Designing a nanobody against a dienelactone hydrolase family protein

The surface this nanobody covers is a helical stretch and several neighbouring loops on a dienelactone hydrolase family protein from Nocardiaceae. All structures and outcomes here are computed predictions, untested by experiment.

Target: MTTPLTTVPAEGAVRGGIVVLQEAFGITDHIVDVCNRFAAAGWTAVAPHLFHRKGDPILAYDDLETALRLVHSLVGTELDEDVDAALASLASAGIEAQNTAVVGYCMGGSVAFHTAVRRSLGAAITYYGGGITNGRFGYPAMVDEVAELQTPWLGHFGDIDKGIPVDQVEALRAATDSTRTDTAIDRYATADHGFNCNDRPAVFNEAASALAWTRTFDWMEGHRPQQ

Starting nanobody: DVQLVESGGGLVNPGGSLRLSCAASGRTLSEYPTGWFRQAPGKEREFVVAILPGDITLDAVSLEGRFTISRDNAKNTVYLQINSLRPEDTAVYYCASADYDPWWFYDDPNEYDYWGQGTLVTVSS

Numbering runs sequentially along each chain, not by an antibody scheme. The binder's CDR2 loop meets the target helix from Leu64 to Arg69, while CDR3 reaches His72 and the loops around Asn134 and Pro165. Each round makes swaps in the parent, the best design so far.

What does Y100E mean for binding? Predicted binding is reduced. Tyr100 in CDR3 rests on the target's Pro165, whereas the glutamate variant has no reliable pose. A carboxylate is probably a poor substitute for a ring against proline.

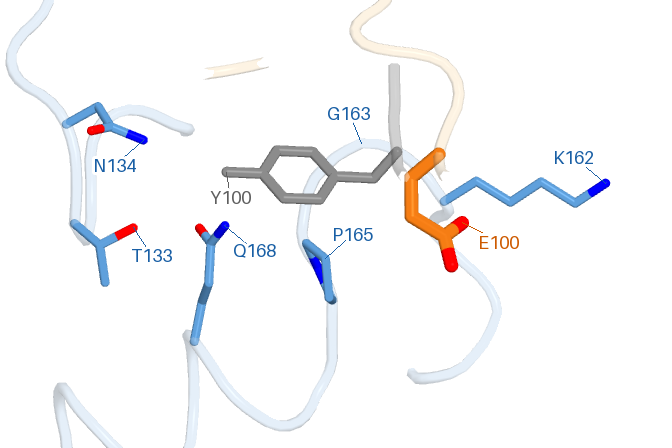
Y100E near the target's Lys162 and Pro165, with the old side chain gray, the new one orange and target residues blue. Here and below, any dashes link polar atoms that lie close in one sampled model; the text goes by what most predictions agree on, which may be fewer bonds.

Will I56W/Y100D/F105S let the binder engage more strongly? No, less strongly, by prediction. The original side chains touch the target's Leu64 and Glu65, Pro165, and Gly135 and Arg136, respectively. The variant cannot be placed with confidence, and no single swap can be blamed.

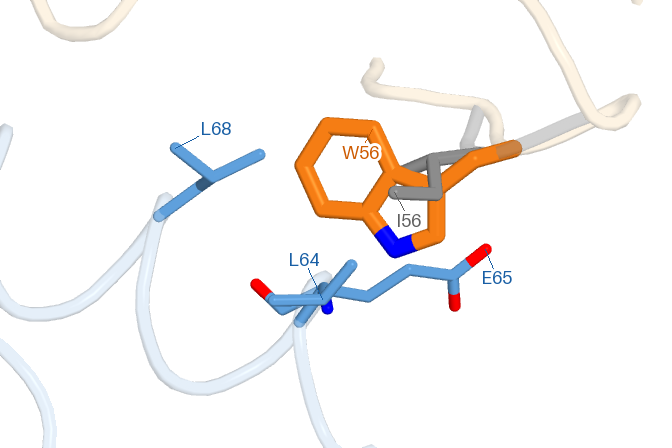
I56W, laid onto the parent's pose, beside the target's Leu64, Glu65 and Leu68.

How would a binder differing only by L58I compare? Its computed affinity is roughly unchanged, so the parent stays. Both isomers sit against the target's Leu68 and Arg69, suggesting that either aliphatic shape fits.

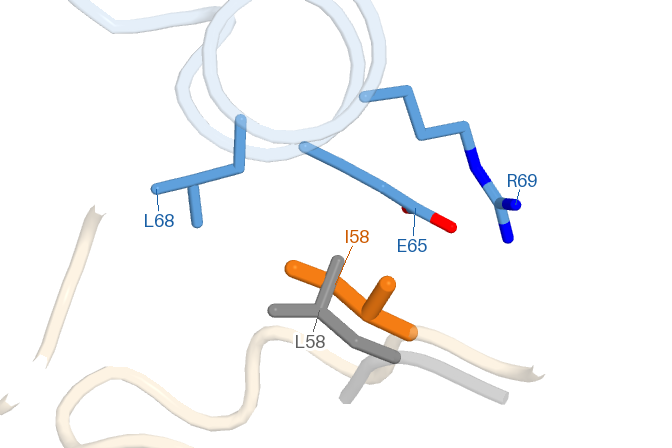
L58I beside the target's Glu65, Leu68 and Arg69.

Is Y100H positive, negative or null for affinity? Positive, the prediction says, and it becomes the parent. The smaller ring still lies on the target's Pro165. The gain may come from its surroundings: the binder's Asp101 adds a backbone hydrogen bond to Lys162, Trp103 reaches His193, and Tyr106 meets Leu68.

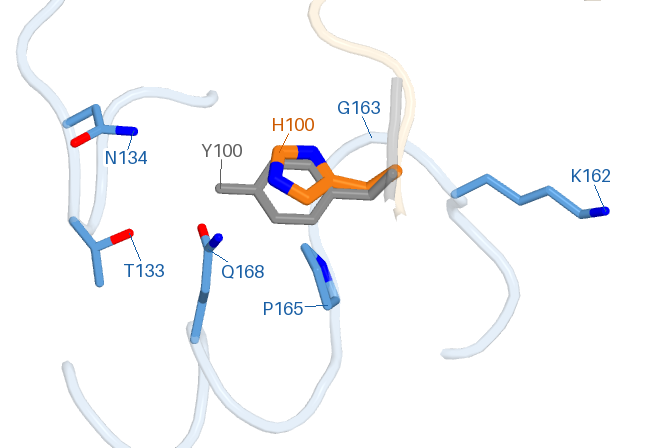
Y100H near the target's Lys162, Gly163 and Pro165.

What follows for binding from W104D? Predicted binding is greatly enhanced, and the swap is kept. Tryptophan contacts the target's Leu68, Val71, His72, Cys106, Met107 and Phe137. Aspartate retains only Val71 and His72, but forms a salt bridge with Arg136, while the binder's Glu111 loses its own. The binder's Phe105 and Asp108 also gain contacts with Asn134. A well-placed charge seems worth more here than broad hydrophobic contact.

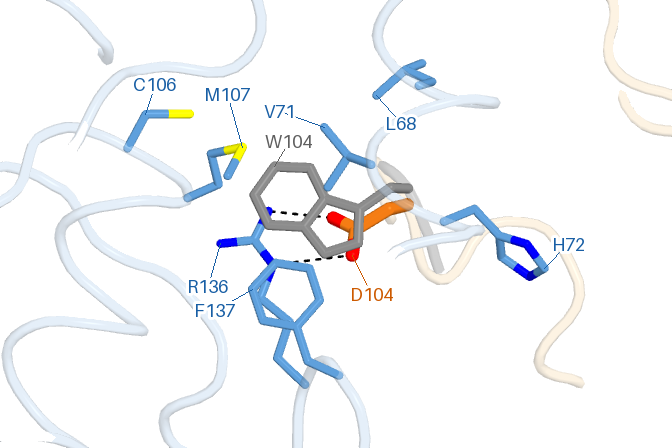
W104D among the target's Val71, His72, Arg136 and Phe137.

Does L52F/L58K/D59N tighten the hold on the target? No, the expected hold is far weaker. In the parent's CDR2, Leu52 grazes the target's Leu68, Leu58 lies against the helix, and Asp59 forms a salt bridge with Arg69. The variant has no dependable pose. Removing an acid and adding a positive charge beside arginine could both hurt, but the swaps are not separated.

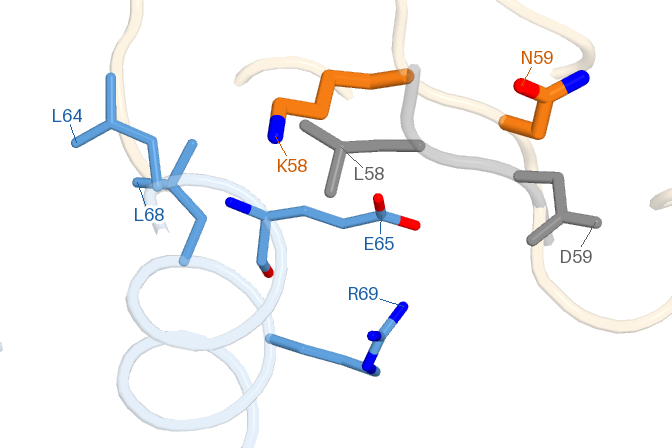
L58K/D59N beside the target's Glu65, Leu68 and Arg69.

Suppose only D101Q changes: where does affinity go? It is modelled as lower. Both residues touch the target's Lys162 and share a backbone hydrogen bond with it, so the contacts do not explain the drop. Lost charge attraction to the lysine is one possibility.

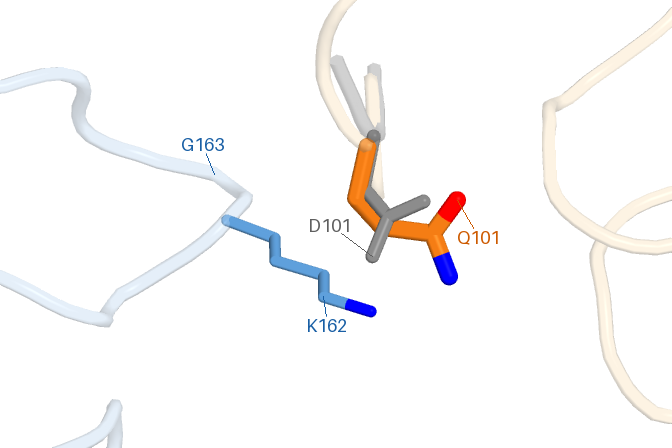
D101Q beside the target's Lys162 and Gly163.

How does L58F rate for affinity? Strongly negative, in the prediction. Phenylalanine meets the same target residues as leucine, Glu65, Leu68 and Arg69, but the binder's Asp59 loses its backbone hydrogen bond to Arg69 and Tyr106 leaves Leu68. Since isoleucine is tolerated, the ring's bulk probably displaces its neighbours.

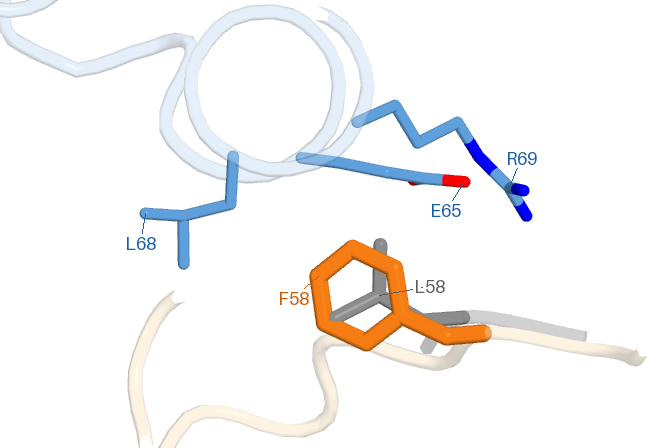
L58F against the target's Glu65, Leu68 and Arg69.

What is the combined effect of P53L/T57K/F105G? Computed binding is enhanced, and all three swaps carry forward. Leu53 reaches the target's Lys162, where proline has no lasting contact. Lys57, like threonine, only brushes Glu65 and Arg69. Gly105 gives up phenylalanine's contacts with Asn134, Gly135 and Arg136, and the binder's Asp108 loses its hydrogen bond to Asn134. The ring is dispensable in this combination, but credit cannot be assigned.

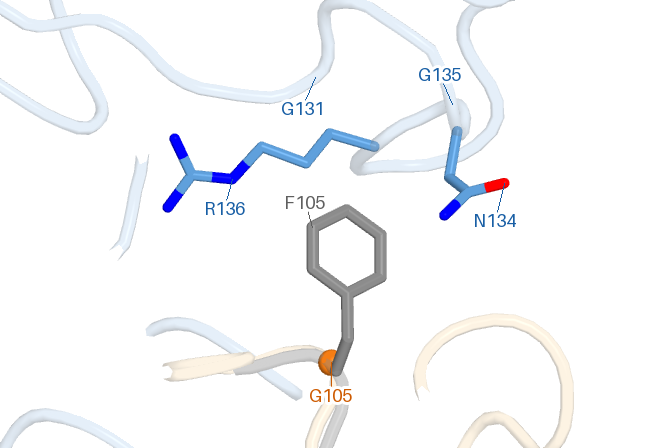
F105G beside the target's Asn134, Gly135 and Arg136.

Will N110G strengthen engagement? No, it is predicted to be about as strong, and the parent stands. Asparagine and glycine alike only skim the target's Asn134, so there seems little to lose.

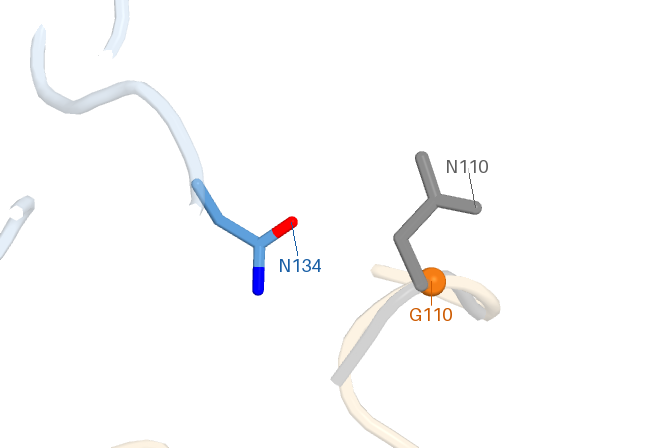
N110G near the target's Asn134.

How would affinity compare with Y106N alone? It is expected to be much lower. The binder's Tyr106 spans the target's Leu68 and His72, while asparagine offers only a hydrogen bond to His72. Some contacts appear elsewhere, but the binder's Leu53 leaves Lys162 and Trp103 leaves His193. The aromatic ring may help seat the wider interface.

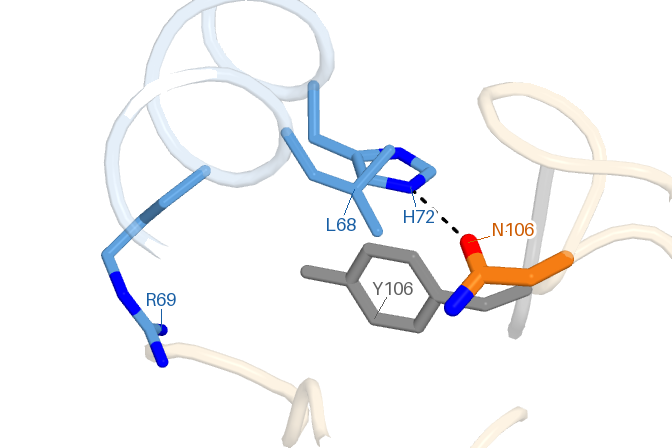
Y106N beside the target's Leu68, Arg69 and His72.

Is the reversal H100Y a gain, a loss or neither? Neither, by prediction, so His100 stays. Both rings rest on the target's Pro165. Histidine's earlier advantage apparently depends on the rest of the binder, which has since changed.

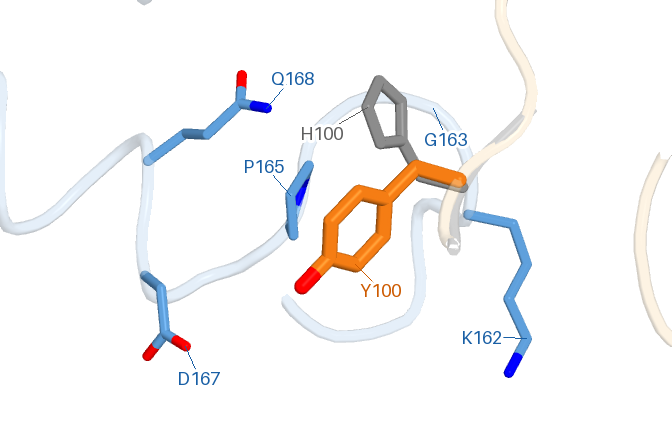
H100Y near the target's Gly163, Pro165 and Gln168.

What does L52N do to binding? Predicted binding is greatly reduced. Leucine scarcely touches the target's Leu68, and asparagine makes no lasting contact. So small a difference does not explain the loss, though leucine may support the binder's own loop shape.

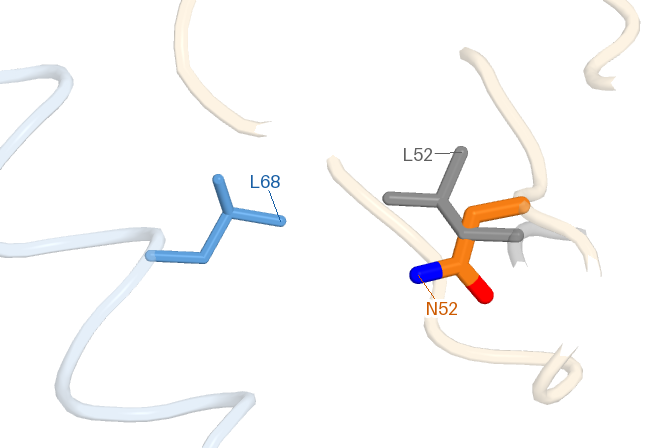
L52N near the target's Leu68.

Can H100Y/D104F/Y106W make the binder grip harder? No, the modelled grip is weaker. Tyr100 keeps the target's Pro165, and Trp106 adds Arg69 to its contacts with Leu68 and His72. Phe104 reaches Leu68, Val71, Cys106 and Met107 but gives up the Arg136 salt bridge, which returns to the binder's Glu111. H100Y alone is neutral, so suspicion falls on the other two swaps, and the result fits a preference for aspartate at 104.

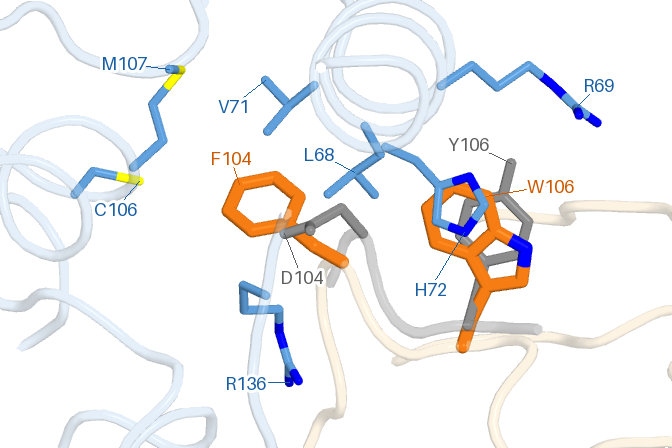
D104F/Y106W among the target's Leu68, Val71, His72 and Arg136.

Imagine W103M as the only difference: how does affinity compare? The computed affinity is comparable, and Trp103 stays. Methionine keeps the target's His193 and trades Leu68 for Gly163, while the binder's Pro102 gains a backbone hydrogen bond to Arg136. A flexible hydrophobic chain seems able to stand in for the ring.

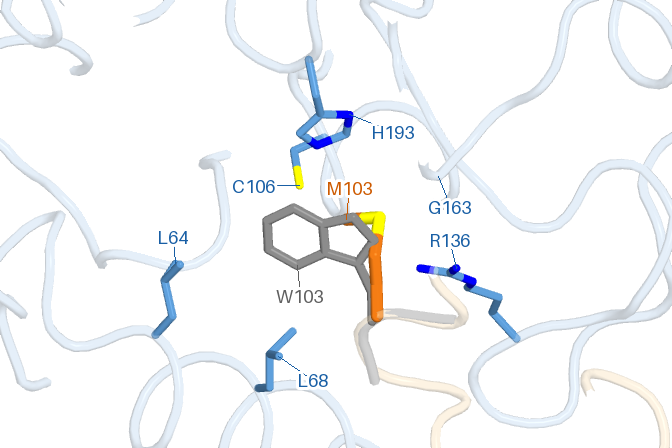
W103M among the target's Leu68, Gly163 and His193.

Does D107L count as positive, negative or null? Its predicted effect on affinity is strongly negative. The binder's Asp107 hydrogen-bonds to the target's His72, which leucine can only lean on. A new backbone hydrogen bond from the binder's Asp104 to His72 appears not to compensate.

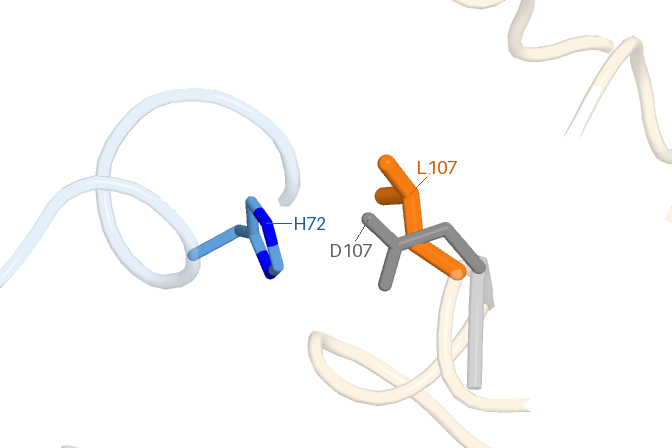
D107L beside the target's His72.

What is the consequence of I56F/H100L/E111Q? Modelled binding is sharply reduced. Phe56 keeps the target's Leu64 but loses Glu65, Leu100 still touches Pro165, and Gln111 lacks glutamate's hydrogen bond to Asn134. The binder's Asp101 also loses its backbone bond to Lys162, and Tyr106 leaves Leu68. Any of the swaps could be responsible.

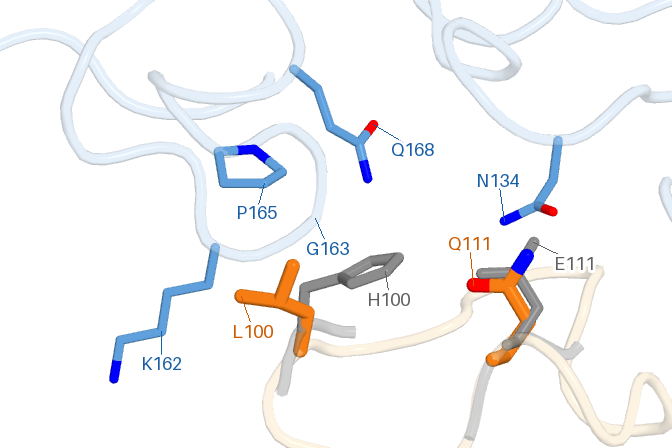
H100L/E111Q near the target's Asn134, Lys162 and Pro165.

The best design overall carries P53L/T57K/Y100H/W104D/F105G. It is predicted to bind far better than the start, with a confidently modelled interface.

Final nanobody: DVQLVESGGGLVNPGGSLRLSCAASGRTLSEYPTGWFRQAPGKEREFVVAILLGDIKLDAVSLEGRFTISRDNAKNTVYLQINSLRPEDTAVYYCASADHDPWDGYDDPNEYDYWGQGTLVTVSS

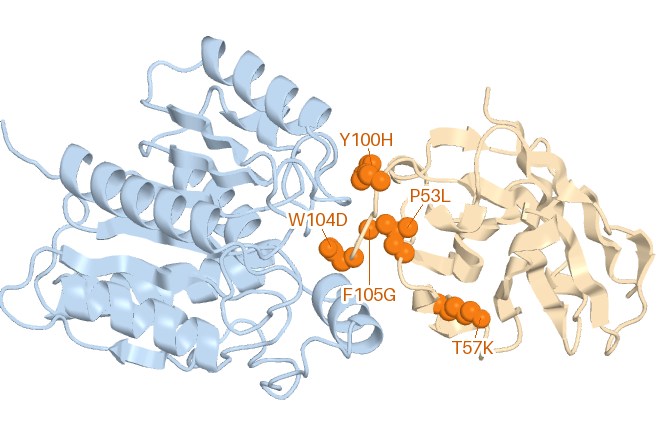
The whole final complex, with the target pale blue, the binder pale orange and side chains that differ from the start as orange spheres.

Along this target's helix, the predictions favor leucine or isoleucine at binder position 58, tyrosine at 106 across Leu68 and His72, and aspartate at 107 to hydrogen-bond to His72. Toward the loops, they favor aspartate at 104 for Arg136, aspartate at 101 beside Lys162, histidine or tyrosine at 100 on Pro165, and tryptophan or methionine at 103 against His193. Leu52 is worth keeping despite its slight contact. The binder's Ile56, Asp59 and Glu111 also line the interface, though they are changed only in combination with other positions.

The predictions argue against an acid at 100, phenylalanine at 58, a large aromatic at 104, asparagine at 52 or 106, glutamine at 101 and leucine at 107. This surface seems to reward acids set beside its basic residues and well-fitted hydrophobic side chains more than added bulk.